Engineer: The target is Cmr5, a CRISPR type III-B/RAMP module-associated protein from Archaeoglobi: MRMFDKFGKACELLKDIPIAKEEKEGEKKEGEVTKSFLRKVYELLYEAEGKEDYILSVGYMVARKKSRHSVEFYKRLKNIVNSLSGDWDKVREDLRGMLEQVIKIGYIRAELGEDVCKKP

The starting binder is a nanobody: EVQLVESGGGQVETGGSLRLSCQASGSISDFDLVAWFRQRPGKEREFVATILNILNSPTYGSSVKGRFTISRDNAKSTVYLQMNSLKPEDTAVYYCYAGNSYTNSWGQGTQVTVSS

Structure prediction before any mutation:
Amino acid sequence: MRMFDKFGKACELLKDIPIAKEEKEGEKKEGEVTKSFLRKVYELLYEAEGKEDYILSVGYMVARKKSRHSVEFYKRLKNIVNSLSGDWDKVREDLRGMLEQVIKIGYIRAELGEDVCKKP
Amino acid sequence: EVQLVESGGGQVETGGSLRLSCQASGSISDFDLVAWFRQRPGKEREFVATILNILNSPTYGSSVKGRFTISRDNAKSTVYLQMNSLKPEDTAVYYCYAGNSYTNSWGQGTQVTVSS
Repeated sequence: MRMFDKFGKACELLKDIPIAKEEKEGEKKEGEVTKSFLRKVYELLYEAEGKEDYILSVGYMVARKKSRHSVEFYKRLKNIVNSLSGDWDKVREDLRGMLEQVIKIGYIRAELGEDVCKKP
Repeated sequence: EVQLVESGGGQVETGGSLRLSCQASGSISDFDLVAWFRQRPGKEREFVATILNILNSPTYGSSVKGRFTISRDNAKSTVYLQMNSLKPEDTAVYYCYAGNSYTNSWGQGTQVTVSS
């Protein structure tokens, strides 16, 4: 039995969300889920002072340059964060582990064309 | 622009070890990741291992996990692949890769042959 499956939740978070490259000719895709977007989501966790503060910080980032995919990512992230219980230090550590998997999955998809979520 | 040159390939018996090196002509710390791929005879290129710059932790393909270790030395601009407990199915051309959102580089490859 698993209470918080970090890898599984990371895969759910990124399911059917394309990870856009930050190429100069592709700059018109503002608000897409990119490697930079995923990095910022990870970094905001270290600055946050609670679940609500973290959700708001990510929500603000998404709201500035919305896309269908970044809004979907945010909705999924918000649901996961709200489902976690315990004090902020415990929640942050669980989220940190999940977001490290999100970074790995996203970067590997974007740069290497591999989808580690589809392993048997 | 950044050139990657692999070395350390060769022939080895089953159960043996090899260490591959990948020398970059410039800094590798500016890339989002460095990686090794391989192409086995008659197969498509496959992912072997990577280290992401932001996390400085490795990720491995399932067929090599526990046997191979990727590492890097930023001061020497070098990426390594330590290959232990080699099997005949590890026979392949091994390629070094470094990339970010704007550019990427591939090495020319080094042949590894594992004999029965």

How does it sit?

Analyst: Mostly against helices. With each chain numbered sequentially, not by an antibody scheme, the binder's Leu33, Ala35, Phe37, Phe47 and Tyr97 gather around target Leu112. CDR2 covers target Tyr42, Ile103, Lys104, Tyr107 and Ile108. In CDR1, Asp32 forms a salt bridge with target Lys35, while CDR3 reaches the target loop at Glu22 and Glu23. All structures and binding effects here are computed, with none tested experimentally.

Engineer: What do Ser101→Asp and Tyr102→Phe do in CDR3?

Analyst: Predicted affinity increases, making this mutant the reference, the design that further substitutions build on. Asp101 replaces a hydrogen bond to target Lys35 with a salt bridge, despite nearby target Glu22 and Glu111. The ring at 102 shifts from target Glu23 to Glu22 and Lys24. Either change could be responsible.

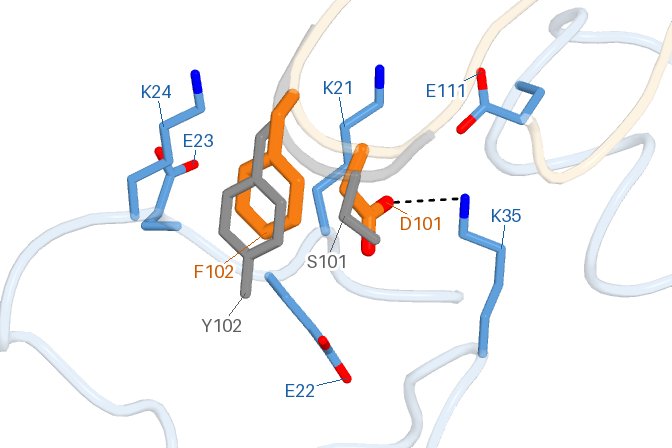
Ser101→Asp and Tyr102→Phe, old side chains gray and new ones orange, with target residues including Glu22, Lys24 and Lys35 in blue. Each close-up shows one of several predicted models, with close polar atoms joined by dashes; the text goes by what most predictions agree on, which may be fewer bonds.

Engineer: And Leu55→Arg with Asp101→Arg?

Analyst: Predicted affinity decreases sharply, and the binder has no reliable placement. Leu55 lies against target Glu100 and Ile103 in the reference, and Asp101 pairs with target Lys35, which arginine would probably repel.

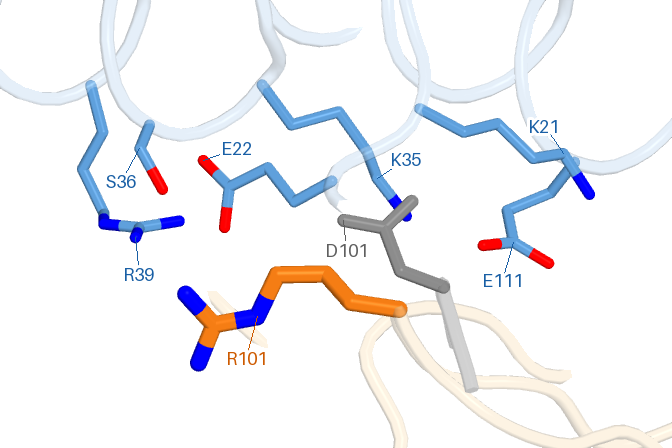
Asp101→Arg, overlaid on the reference pose, near target Lys35 and Arg39.

Engineer: What about Asn100→Ser and Phe102→Ser?

Analyst: By the model, this mutant is less likely to bind. Ser100 gains a backbone hydrogen bond to target Lys21, but Ser102 loses the ring's loop contacts, and Asp101 its backbone bond to target Glu111.

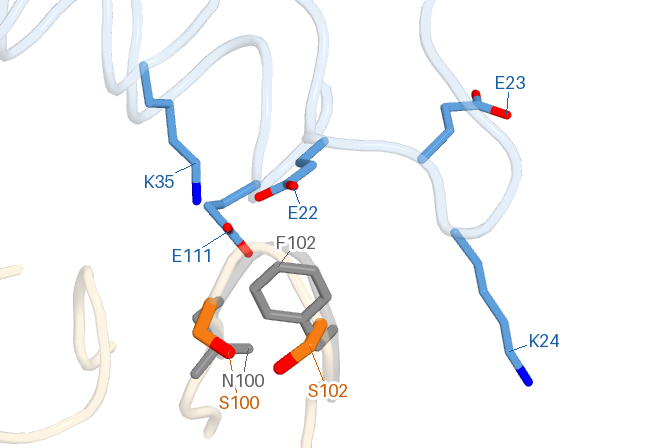
Asn100→Ser and Phe102→Ser, with target Glu22, Lys24 and Glu111.

Engineer: How do Asp32→Arg and Leu52→Ile fare?

Analyst: Binding becomes far less likely in the model, with no dependable pose. Arginine removes an acidic partner of target Lys35, and isoleucine's branching may disturb the fit against target Ile103, Lys104 and Tyr107.

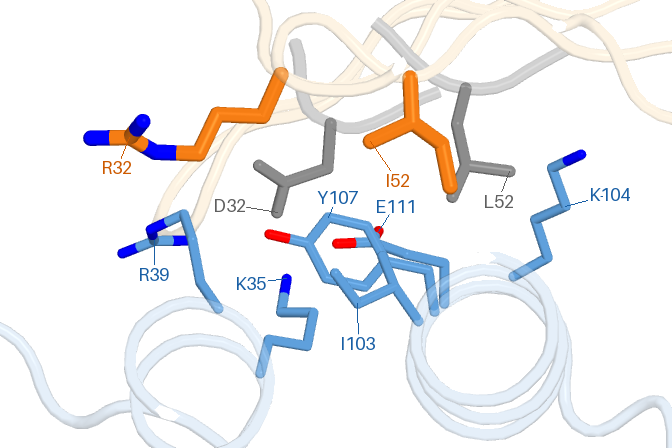
Asp32→Arg and Leu52→Ile, with target Lys35, Ile103 and Tyr107.

Engineer: Suppose we take Asn100→His and Asp101→Glu?

Analyst: There is a large decrease in predicted affinity, and the pose is uncertain. Asn100 only grazes the target, whereas Asp101 bridges to target Lys35. Glutamate keeps that charge, so length may matter, though histidine could also be responsible.

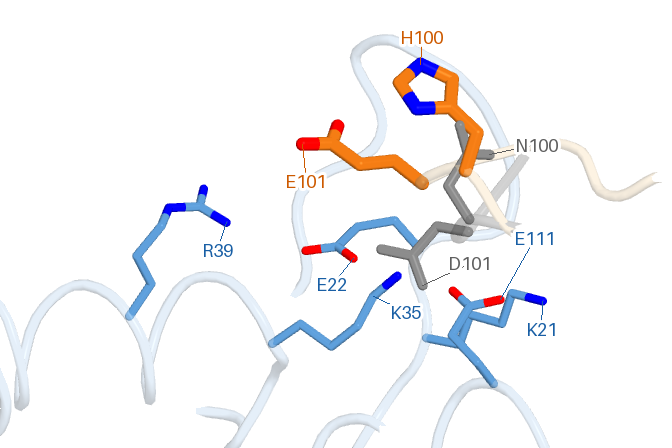
Asn100→His and Asp101→Glu near target Glu22, Lys35 and Glu111.

Engineer: What follows from Ser57→Glu and Asn100→Tyr?

Analyst: Predicted affinity decreases steeply. Ser57 hydrogen-bonds to target Lys104, but no trustworthy pose shows glutamate taking over. Both replacements add bulk, which might crowd the interface.

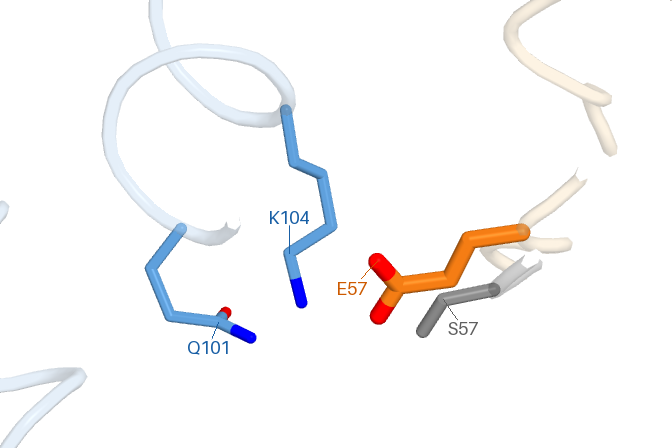
Ser57→Glu beside target Gln101 and Lys104.

Engineer: And Leu55→Phe with Asn100→Lys?

Analyst: The model makes this mutant more likely to bind, and it becomes the reference. Phe55 keeps leucine's contacts with target Glu100 and Ile103 and adds Tyr42, plausibly filling that patch better. Lys100 bonds through its backbone to target Glu111, and Asp101 gains hydrogen bonds to the target loop, although Tyr97 loses one to Glu111. Neither substitution can be credited alone.

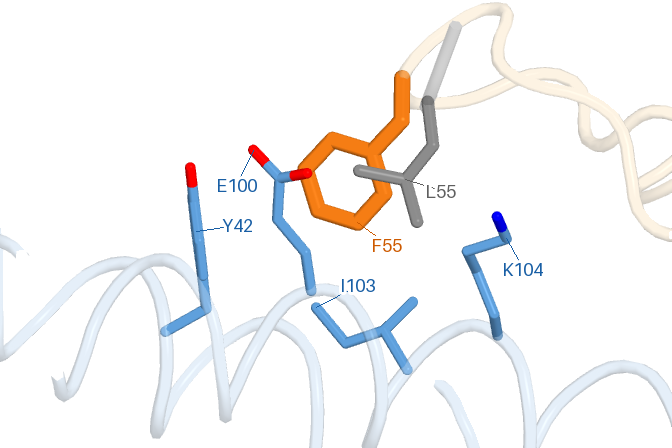
Leu55→Phe with target Tyr42, Glu100 and Ile103.

Engineer: What about Thr59→Lys and Gly99→Asn?

Analyst: Expected affinity decreases greatly, leaving no clear pose. Thr59 hydrogen-bonds to target Lys104 and touches Ile108, so lysine would face a like charge. Gly99, skimming target Glu111, may have little room for a side chain.

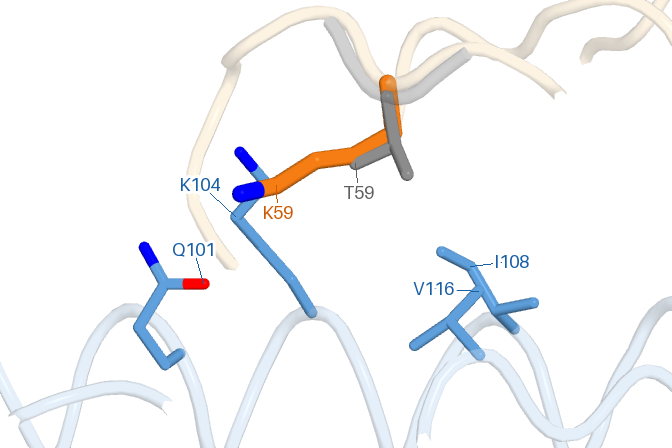
Thr59→Lys, overlaid on the reference pose, near target Lys104 and Ile108.

Engineer: How about Leu33→Tyr and Pro58→Ile?

Analyst: This pair is much less likely to bind, by the model, and its placement is unresolved. Tyrosine may be too large for leucine's place among target Tyr107, Glu111 and Leu112. Replacing Pro58 could also disturb its backbone hydrogen bond to target Lys104.

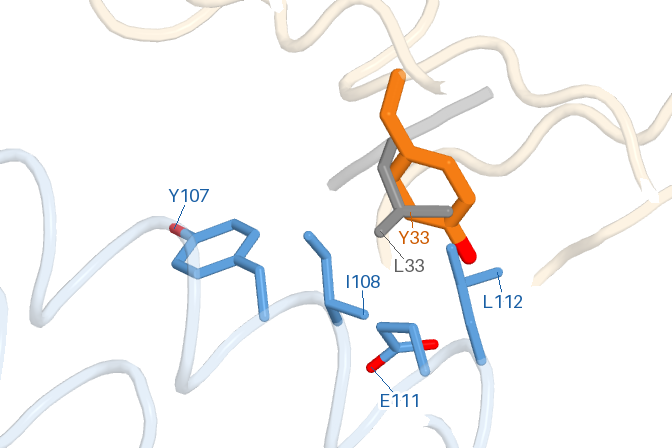
Leu33→Tyr among target Tyr107, Glu111 and Leu112.

Engineer: What happens with Asp32→Glu and Ser57→Asn?

Analyst: Predicted affinity decreases markedly. Glu32 keeps the salt bridge to target Lys35 and adds one to Arg39, but Asn57 loses serine's hydrogen bond to target Lys104, and Lys100 its bond to target Glu111. An extra salt bridge guarantees little.

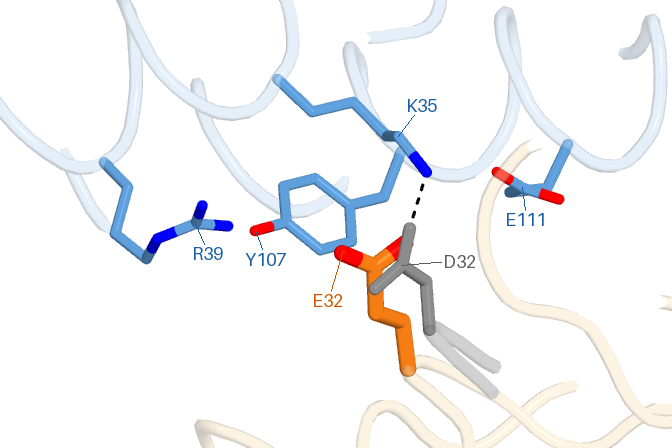
Asp32→Glu with target Lys35, Arg39 and Tyr107.

Engineer: And Ser57→Arg with Tyr97→Asp?

Analyst: Modelled binding is far less likely, and no pose is convincing. In the reference, Tyr97 rests on target Leu112 and bonds to Glu111's backbone. Aspartate there could repel Glu111, as Arg57 could repel serine's target partner, Lys104.

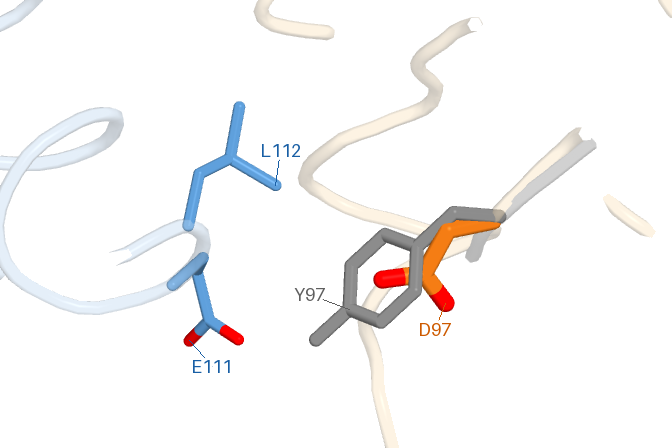
Tyr97→Asp, overlaid on the reference pose, beside target Glu111 and Leu112.

Engineer: What do Thr59→Ile and Phe102→Ile give?

Analyst: A large decrease in computed affinity. Ile59 still touches target Lys104 and Ile108 but lacks threonine's hydrogen-bonding hydroxyl, and Pro58's bond to Lys104 goes too. Ile102 touches target Glu23 and Lys24, giving up Lys21 and Glu22.

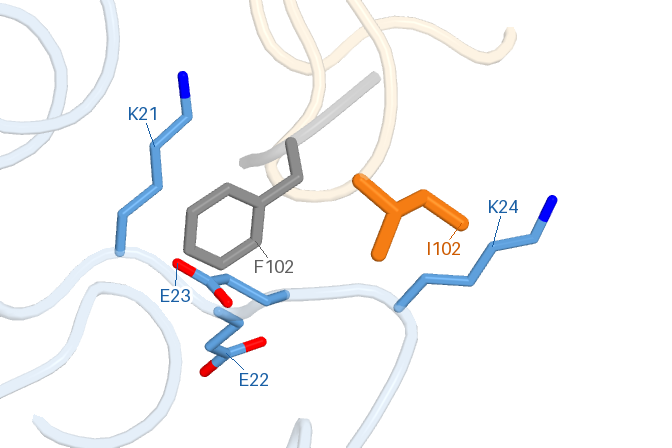
Phe102→Ile along target Lys21 through Lys24.

Engineer: How do Leu33→Gly and Phe55→Leu compare?

Analyst: Predicted affinity decreases heavily, with no settled pose. Both shrink hydrophobic side chains, presumably weakening the packing around target Leu112 and Tyr42, respectively.

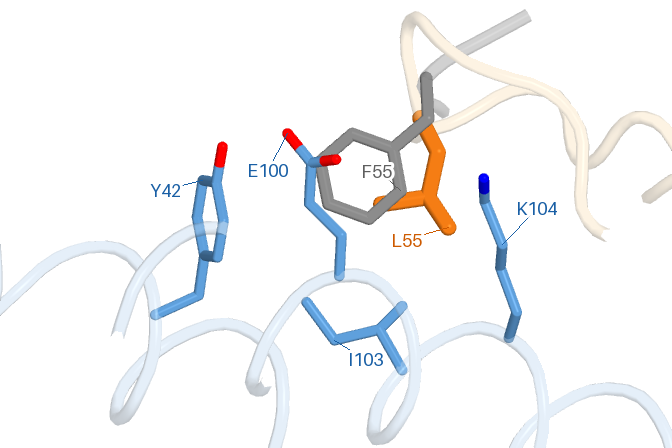
Phe55→Leu near target Tyr42 and Ile103.

Engineer: What if Phe55→Leu comes with Gly99→Arg?

Analyst: The model again finds binding much less likely and cannot place the binder reliably. Earlier designs sit on the target with Leu55, so suspicion falls on arginine's bulk beside target Glu111.

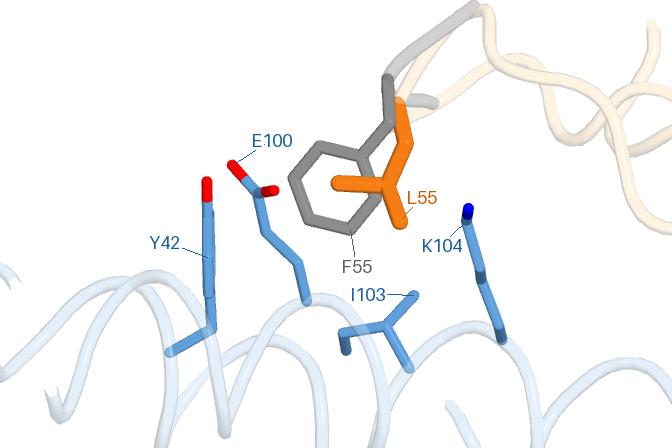
Phe55→Leu with target Tyr42, Glu100, Ile103 and Lys104.

Engineer: And Pro58→Glu with Lys100→Asn?

Analyst: Predicted affinity decreases. Glu58 loses proline's backbone bond to target Lys104. Binder residues 100 and 101 both lose backbone bonds to target Glu111, though Tyr97 regains a bond to it.

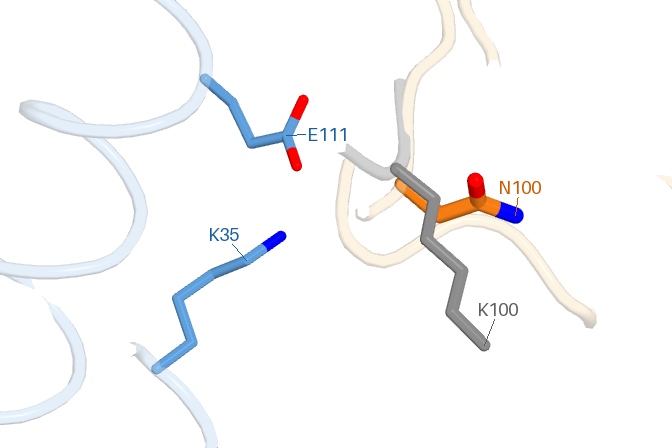
Lys100→Asn near target Lys35 and Glu111.

Engineer: What about Val34→Gln with Pro58→Glu?

Analyst: Predicted affinity increases, and this is the new reference. The contacts don't explain why: neither residue at 34 holds a target contact, Glu58 only brushes target Lys104, and target Ile103 trades binder Leu52 for Ile54.

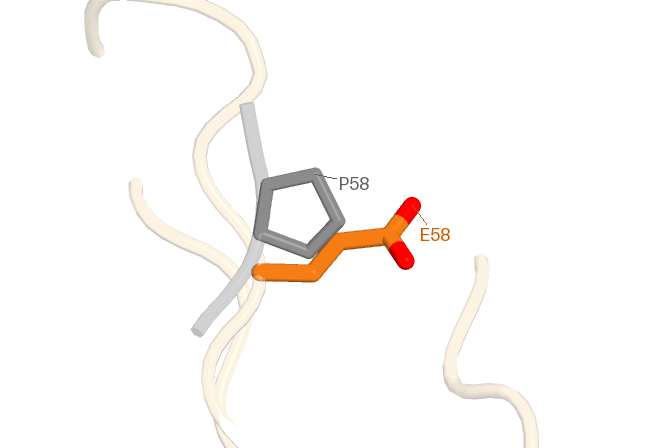
Pro58→Glu, with no target residue close enough to draw.

Engineer: How do Asp32→Tyr and Tyr97→Phe fare?

Analyst: By the model, the mutant is far less likely to bind, and its pose is doubtful. It lacks both the charge that pairs with target Lys35 and the hydroxyl that presumably bonds to target Glu111's backbone.

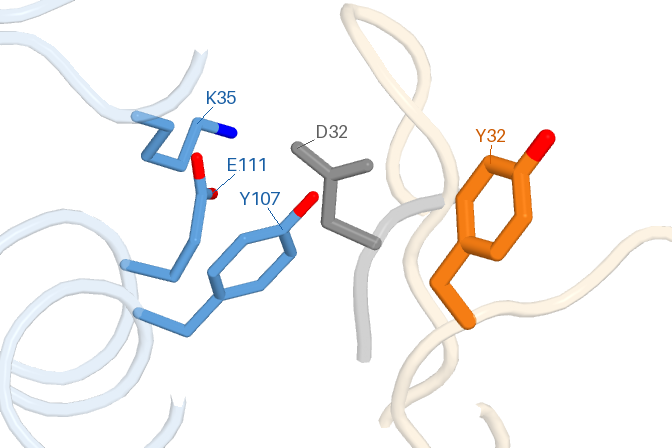
Asp32→Tyr with target Lys35, Tyr107 and Glu111.

Engineer: And Asp32→Glu with Leu52→Met?

Analyst: Expected affinity decreases. Glu32 keeps aspartate's contacts, while Met52 exchanges target Tyr107 for Ile108, and Asp101 stops packing against target Lys21. These shifts may reflect a poorer fit for longer side chains.

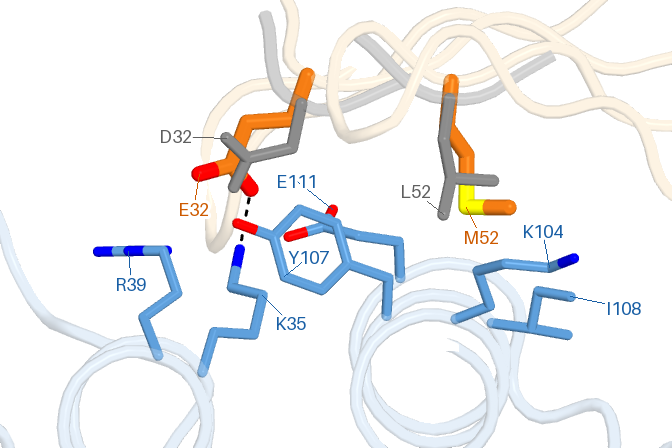
Asp32→Glu and Leu52→Met, with target Lys35, Tyr107 and Ile108.

Engineer: Which design comes out best?

Analyst: The one carrying Val34→Gln, Leu55→Phe, Pro58→Glu, Asn100→Lys, Ser101→Asp and Tyr102→Phe. Its predicted affinity is far above the starting design's, and its interface is modelled with confidence: EVQLVESGGGQVETGGSLRLSCQASGSISDFDLQAWFRQRPGKEREFVATILNIFNSETYGSSVKGRFTISRDNAKSTVYLQMNSLKPEDTAVYYCYAGKDFTNSWGQGTQVTVSS

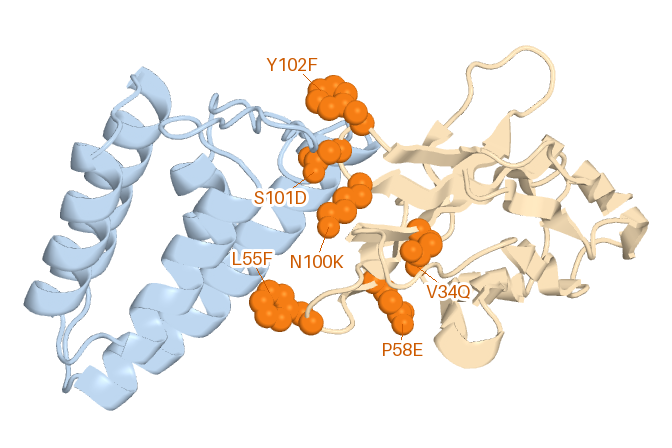
The final complex, target pale blue and binder pale orange, with side chains that differ from the start as orange spheres.

Engineer: So what does this target want from a binder?

Analyst: The predictions favor hydrophobic cover over its helices: binder Leu33, Phe37, Phe47 and Tyr97 around target Leu112, Leu52 and Ile54 on target Tyr107, and an aromatic at 55 against target Tyr42. Around that, they favor short acids at binder positions 32 and 101 for target Lys35, threonine at 59 for target Lys104, CDR3 hydrogen bonds to target Glu111, and phenylalanine at 102 along the target loop.

They disfavor arginine or glutamate in place of those aspartates, larger residues at binder Ser57 or Gly99, resizing Leu33, and replacing Leu52 or Tyr97. Since the substitutions come in pairs, each single-position preference remains an inference.